# Reading a nanobody interface on a STAS-like domain

The target is a STAS-like domain-containing protein from Weeksellaceae: MIYNLMATLYIKDFSTTPGVRSRDEGPYSGEEFRNTILEPAIRESLKSGEKIKVVLDGTLGYATSFLEEVFGGIVRSFGYDNIKRLIEVVSIQRPYYIDDVNEYMNDAKNMGRAVR

The starting binder is a 125-residue nanobody: DVQLVESGGGLVNPGGSLRLSCAASGRTFLTPAMGWFRQAPGKEREFVVAINRRGDTYDAVSLEGRFTISRDNAKNTVYLQINSLRPEDTAVYYCASRAFILKSSVYKPEAWKYWGQGTLVTVSS

Predicted complex (target, then binder):
Amino acid sequence: MIYNLMATLYIKDFSTTPGVRSRDEGPYSGEEFRNTILEPAIRESLKSGEKIKVVLDGTLGYATSFLEEVFGGIVRSFGYDNIKRLIEVVSIQRPYYIDDVNEYMNDAKNMGRAVR
Amino acid sequence: DVQLVESGGGLVNPGGSLRLSCAASGRTFLTPAMGWFRQAPGKEREFVVAINRRGDTYDAVSLEGRFTISRDNAKNTVYLQINSLRPEDTAVYYCASRAFILKSSVYKPEAWKYWGQGTLVTVSS
């Protein structure tokens, strides 16, 4: 059963000190994480139905611009319904990040941005 | 860019053991998962074993545990220990890397982004 398959992705494996939105602003940016790690995994997840659990715990925290770039960005790229079906976000140490992520995903859904 | 360089291949007697190495260089933080594939003459490239950054391993069921992967994160290097070598293990062994392992695609060569040039293992008969 493919719905029983869930891979776990820890953002701390990318960086324990994630940066801000864009590659141009500094290292370990939301743009870098989204483009090089998360979106390639989502493209495979779309084909297979294997879900991805994204774990936020274990870092020194997140800039709002990092979280919006990552989670708003994947909604803009793949659509809200696909992301809600395939992606689970976990933040046990700082549960308020879940509220932020949900807000960014909902805002991205409502904007309906064209693919860049 | 990530570059992968395998080493350690050679001619070995049946029943012997061999240790292959794969050194990664470049922007290795973008491809923390590493693995091994092999290709015998006239056959398709076959998944052998993989390891993620946390040390979890993924093995081909058909190889029944004779192949063990390990990693040294300080050196950006993975190792393949091959035990109880058999003539059918003769193949070119390729190191590969990717950003993140999904079980549904771990065995698929097309899911792996960077590849080494390969190292030949020959098991005499």

Numbering is sequential along each chain, with no antibody scheme. The binder's CDR1 meets target F14, Y28, E32 and T36, while CDR2 meets target Y10 and D13. CDR3 lies across the target's strand residues A7 to L9, helix residues I37, A41, E44 and S48, and loop residue E50.

All structures and outcomes here are computed predictions, plausible but untested. Each mutant carries swaps in the binder and is compared with the baseline, the best design so far.

## 1. L102W

What does L102W in CDR3 do?

Prediction: A large loss. Leucine rests against target A41, E44 and E50, whereas the tryptophan mutant has no reliable docked structure. The double ring may be too bulky here.

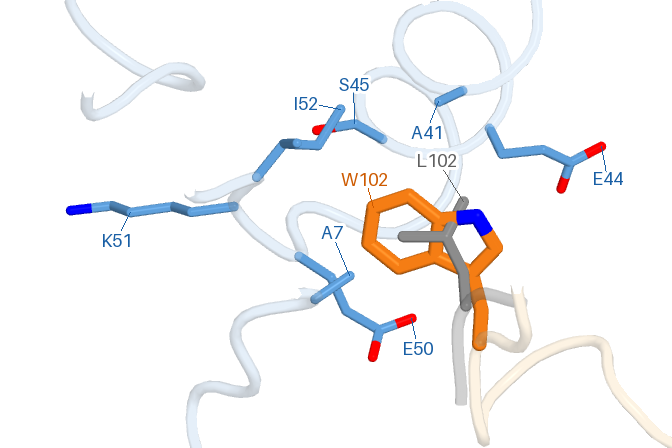
L102W near target A41, E44 and E50, with the old side chain gray, the new one orange and target residues blue. Each close-up shows one of several predicted models, with close polar atoms joined by dashes; the text goes by what most predictions agree on, which may be fewer bonds.

## 2. L102S

How does L102S fare at the same position?

Prediction: It scores below the baseline. Serine leaves target A41 and only grazes E44 and E50. Binder F100 picks up target A41 and E44, but hydrogen bonds from binder K103 to target E50 and binder S104 to target S48 disappear. Leucine's bulk probably helps seat the loop.

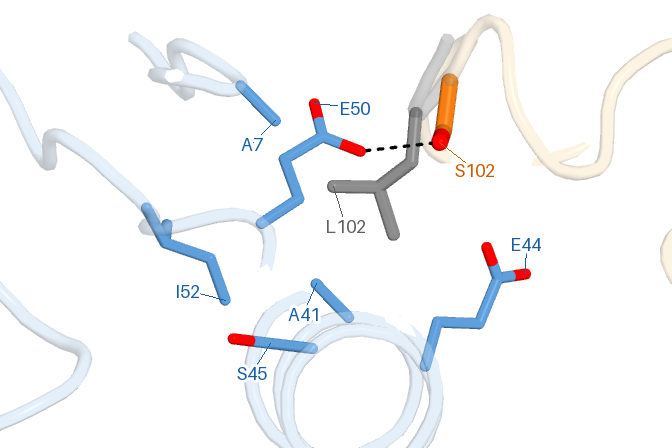
L102S near target A41, E44 and E50.

## 3. R54Q and A99V

What happens with R54Q in CDR2 and A99V in CDR3?

Prediction: Predicted binding is much weaker. Glutamine stays against target Y10 but trades arginine's salt bridge with D13 for a hydrogen bond. Valine touches target I37, as alanine does, while binder L102 loses target A41. The lost charge pair is a plausible cause, but neither swap is isolated.

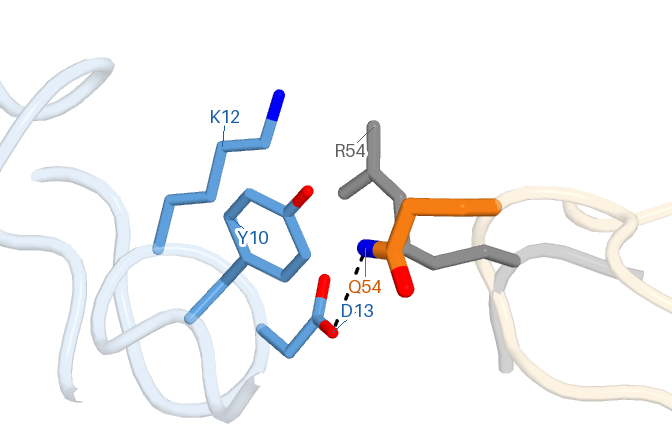
R54Q near target Y10, K12 and D13.

## 4. L102I

What is the effect of L102I?

Prediction: It is strongly deleterious. No dependable pose replaces leucine's fit against target A41, E44 and E50. The two residues are isomers, so shape may matter: isoleucine branches closer to the backbone.

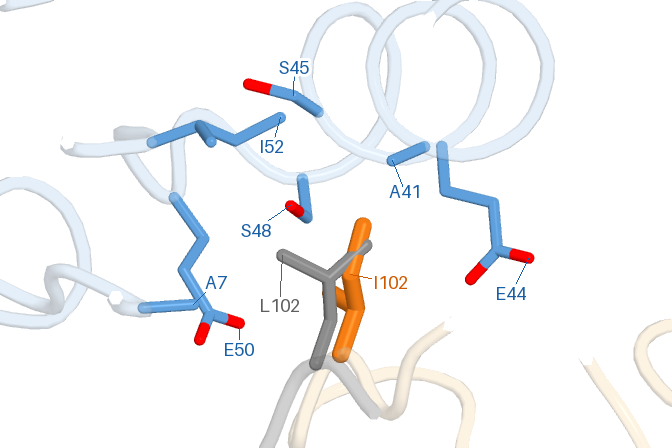
L102I near target A41, E44 and E50.

## 5. R54E

What follows from the charge reversal R54E?

Prediction: The mutant scores far below the baseline and cannot be placed with confidence. Arginine sits near the target's positive K12 but pairs with its negative D13. Glutamate might suit K12, yet repulsion from D13 probably dominates.

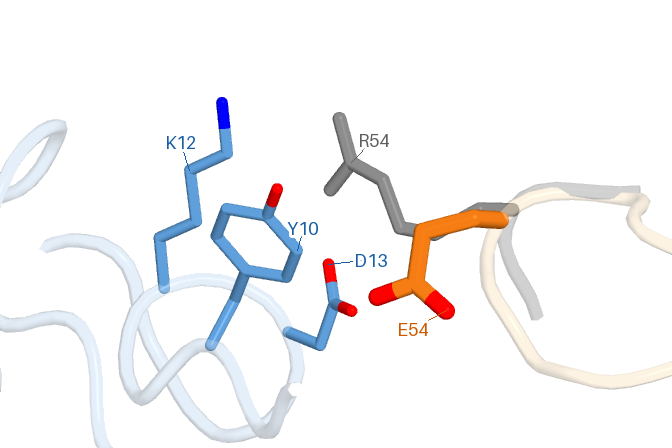
R54E, overlaid on the earlier design's pose, near target Y10, K12 and D13.

## 6. A111R

What does A111R in CDR3 change?

Prediction: The swap is neutral, and the baseline stays. Alanine scarcely reaches target E44. Arginine lies against it but forms no salt bridge, and the extra contact brings no evident benefit.

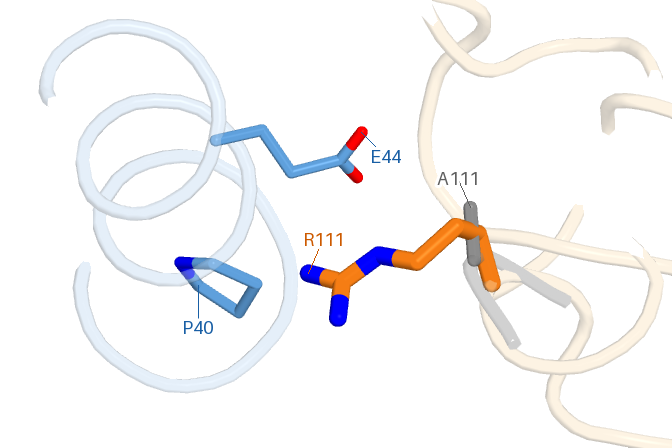
A111R near target P40 and E44.

## 7. F100W

How does F100W in CDR3 compare?

Prediction: A large loss, with no trustworthy pose. Phenylalanine covers target A7, T8 and L9, and there may be no room along this strand for a larger ring system.

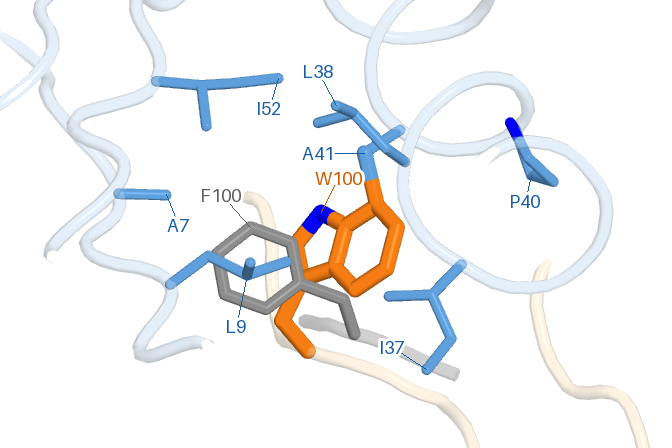
F100W near target A7, L9, I37 and A41.

## 8. F29Y and R53K

What comes of pairing F29Y in CDR1 with R53K in CDR2?

Prediction: The pair is beneficial and becomes the baseline. Tyrosine keeps phenylalanine's contacts with target F14 and Y28 and adds a hydrogen bond to E32. Lysine touches target D13, as arginine does, and also hydrogen-bonds to its backbone. Either new bond could contribute.

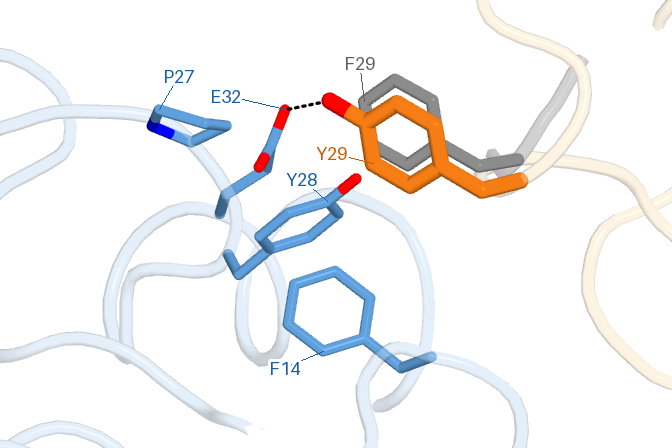
F29Y near target F14, Y28 and E32.

## 9. S105D

What does S105D do in CDR3?

Prediction: Predicted binding is far weaker. Serine hydrogen-bonds to target E44, while aspartate puts a like charge beside it. Binder R98 also loses its salt bridge to that glutamate, and binder L102 loses target A41. Repulsion likely unsettles the neighborhood.

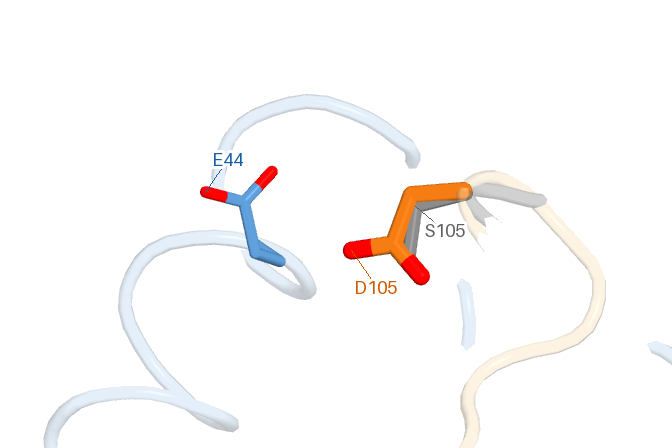
S105D beside target E44.

## 10. F100Y

What happens when F100Y adds a hydroxyl?

Prediction: It scores far below the baseline. Phenylalanine lies on target A7, T8 and L9, but the tyrosine mutant finds no convincing pose. As with tryptophan, added size or polarity may suit this spot poorly.

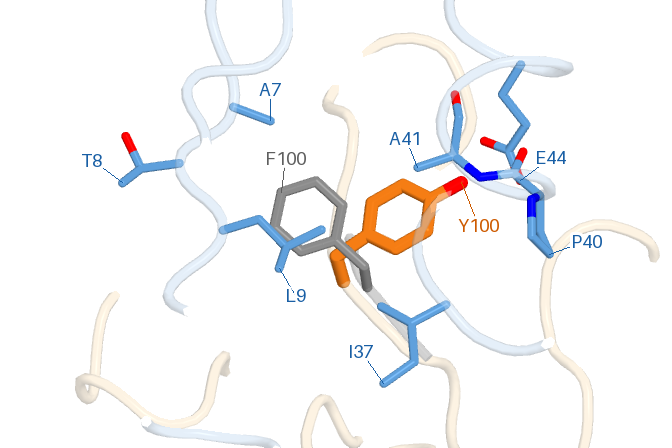
F100Y near target A7, T8 and L9.

## 11. Y29M and L102N

How do Y29M and L102N fare together?

Prediction: A large loss, with the binder's placement uncertain. Methionine removes the ring and hydroxyl that engage target F14, Y28 and E32. Asparagine makes the side chain facing target A41, E44 and E50 polar. Either swap could be responsible.

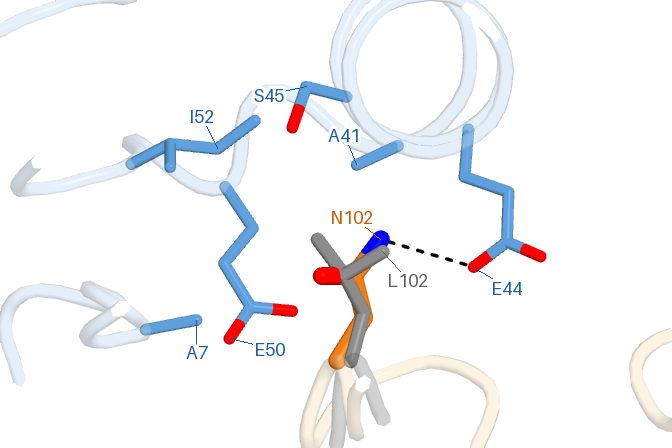
L102N near target A41, E44 and E50.

## 12. L102Y

What is the result of L102Y?

Prediction: It is strongly deleterious. Tyrosine reaches further than leucine, touching target A7, E44, S45, E50 and I52 and hydrogen-bonding to S45 and the A41 backbone. Nearby, binder A99 loses target I37 and binder F100 loses target T8. The contacts do not readily explain so large a drop.

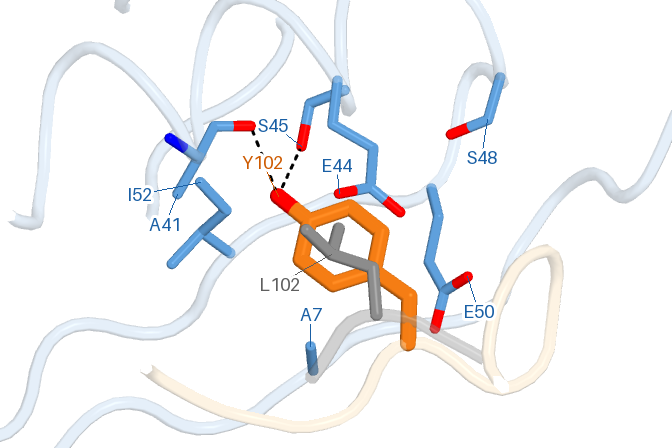
L102Y near target A7, A41, S45 and I52.

## 13. K53R and R54G

What do K53R and R54G do to CDR2?

Prediction: The mutant scores below the baseline. Arginine at 53 touches target D13 without lysine's backbone hydrogen bond. Glycine gives up R54's contact with target Y10 and merely brushes D13. Binder R27 also loses its salt bridge to target E32. The two swaps' effects cannot be separated.

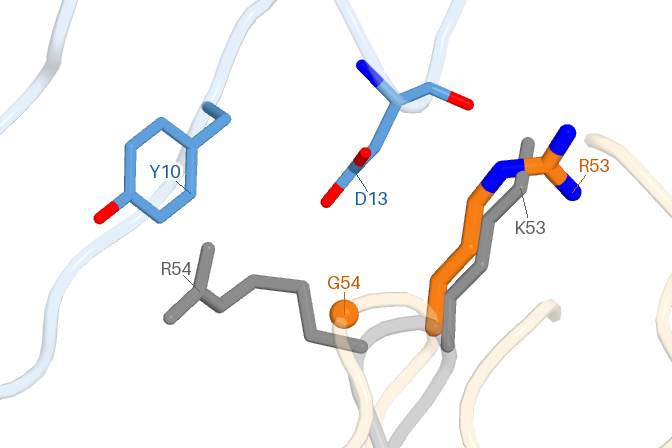
K53R and R54G near target Y10 and D13.

## 14. F100V

How does F100V compare?

Prediction: A gain, and the swap is carried forward. Of phenylalanine's target contacts, A7, T8 and L9, valine keeps only L9. Binder L102 shifts from target A41 to A7, and binder K53 loses its hydrogen bond to the target backbone. Improvement despite less contact suggests that a compact side chain relieves crowding, consistent with the tryptophan and tyrosine results at 100.

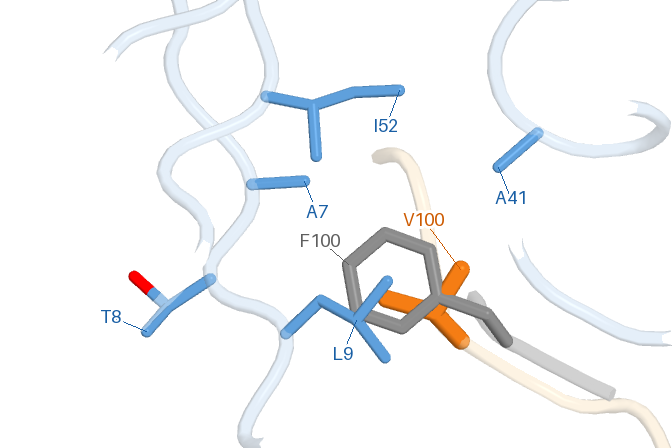
F100V near target A7, T8 and L9.

## 15. R54N and A111D

What follows from R54N with A111D?

Prediction: Predicted binding is weaker. Asparagine hydrogen-bonds to target Y10 but forfeits the salt bridge with D13. Aspartate replaces alanine's faint contact with target E44 by a nearby like charge. Both changes look electrostatically costly, though their shares are unknown.

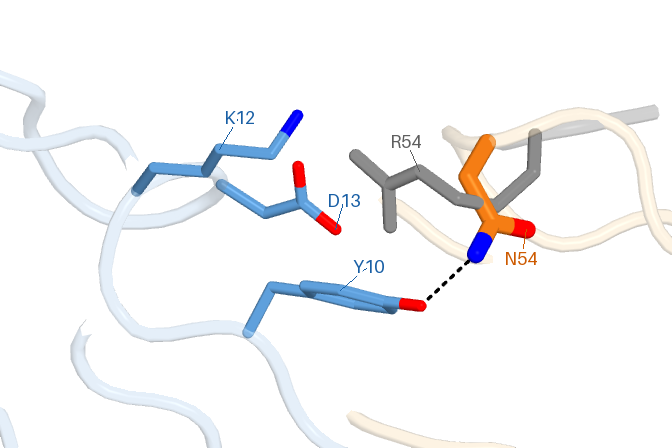
R54N near target Y10, K12 and D13.

## 16. L102F

What does L102F do?

Prediction: It scores above the baseline and is kept. Phenylalanine retains leucine's contacts with target A7, E44 and E50 and adds A41, S45 and I52, although binder A99 loses target I37 and binder S104 loses its bond to target S48. A flat, nonpolar ring seems to fill this hollow well. Tyrosine and tryptophan are tested only beside binder F100, so the smaller V100 may also be making room.

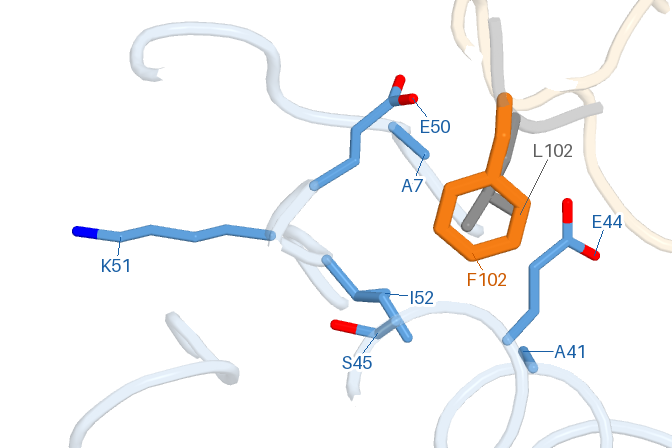
L102F near target A7, A41, E44, S45, E50 and I52.

## The resulting design

The best design carries F29Y, R53K, F100V and L102F. It scores far above the start, and its modelled interface is confident.

Its sequence is: DVQLVESGGGLVNPGGSLRLSCAASGRTYLTPAMGWFRQAPGKEREFVVAINKRGDTYDAVSLEGRFTISRDNAKNTVYLQINSLRPEDTAVYYCASRAVIFKSSVYKPEAWKYWGQGTLVTVSS

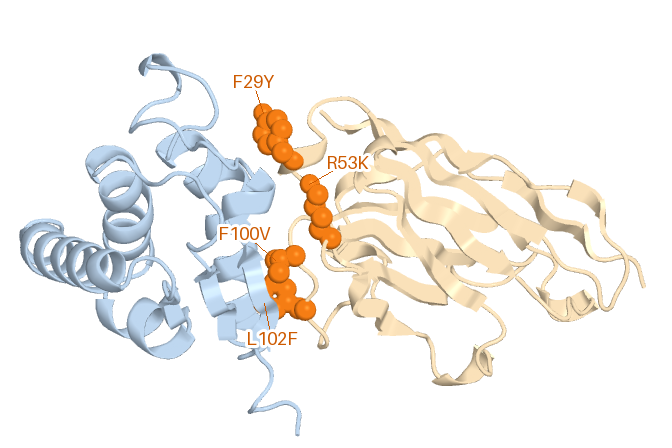
The whole final complex, with the target pale blue, the binder pale orange and side chains that differ from the start as orange spheres.

## What this target wants

In CDR3, the predictions favor a compact hydrophobic residue at 100, valine against target L9, together with phenylalanine at 102 between target A7, A41 and I52. They disfavor tryptophan or tyrosine at either position, and serine or isoleucine at 102, at least in the backgrounds tested.

Around that core, the favored design complements the target's acidic residues. Binder R27 pairs with target E32, R54 with D13, and R98 with E44. Binder S105 hydrogen-bonds to target E44, while binder K103 and S104 bond to target E50. Tyrosine at 29, against target F14, Y28 and E32, and lysine at 53, against target D13, are favored as a pair.

Every mutant lacking R54 scores lower, though only R54E isolates that position. The predictions favor keeping this arginine and avoiding acidic side chains that face target D13 or E44.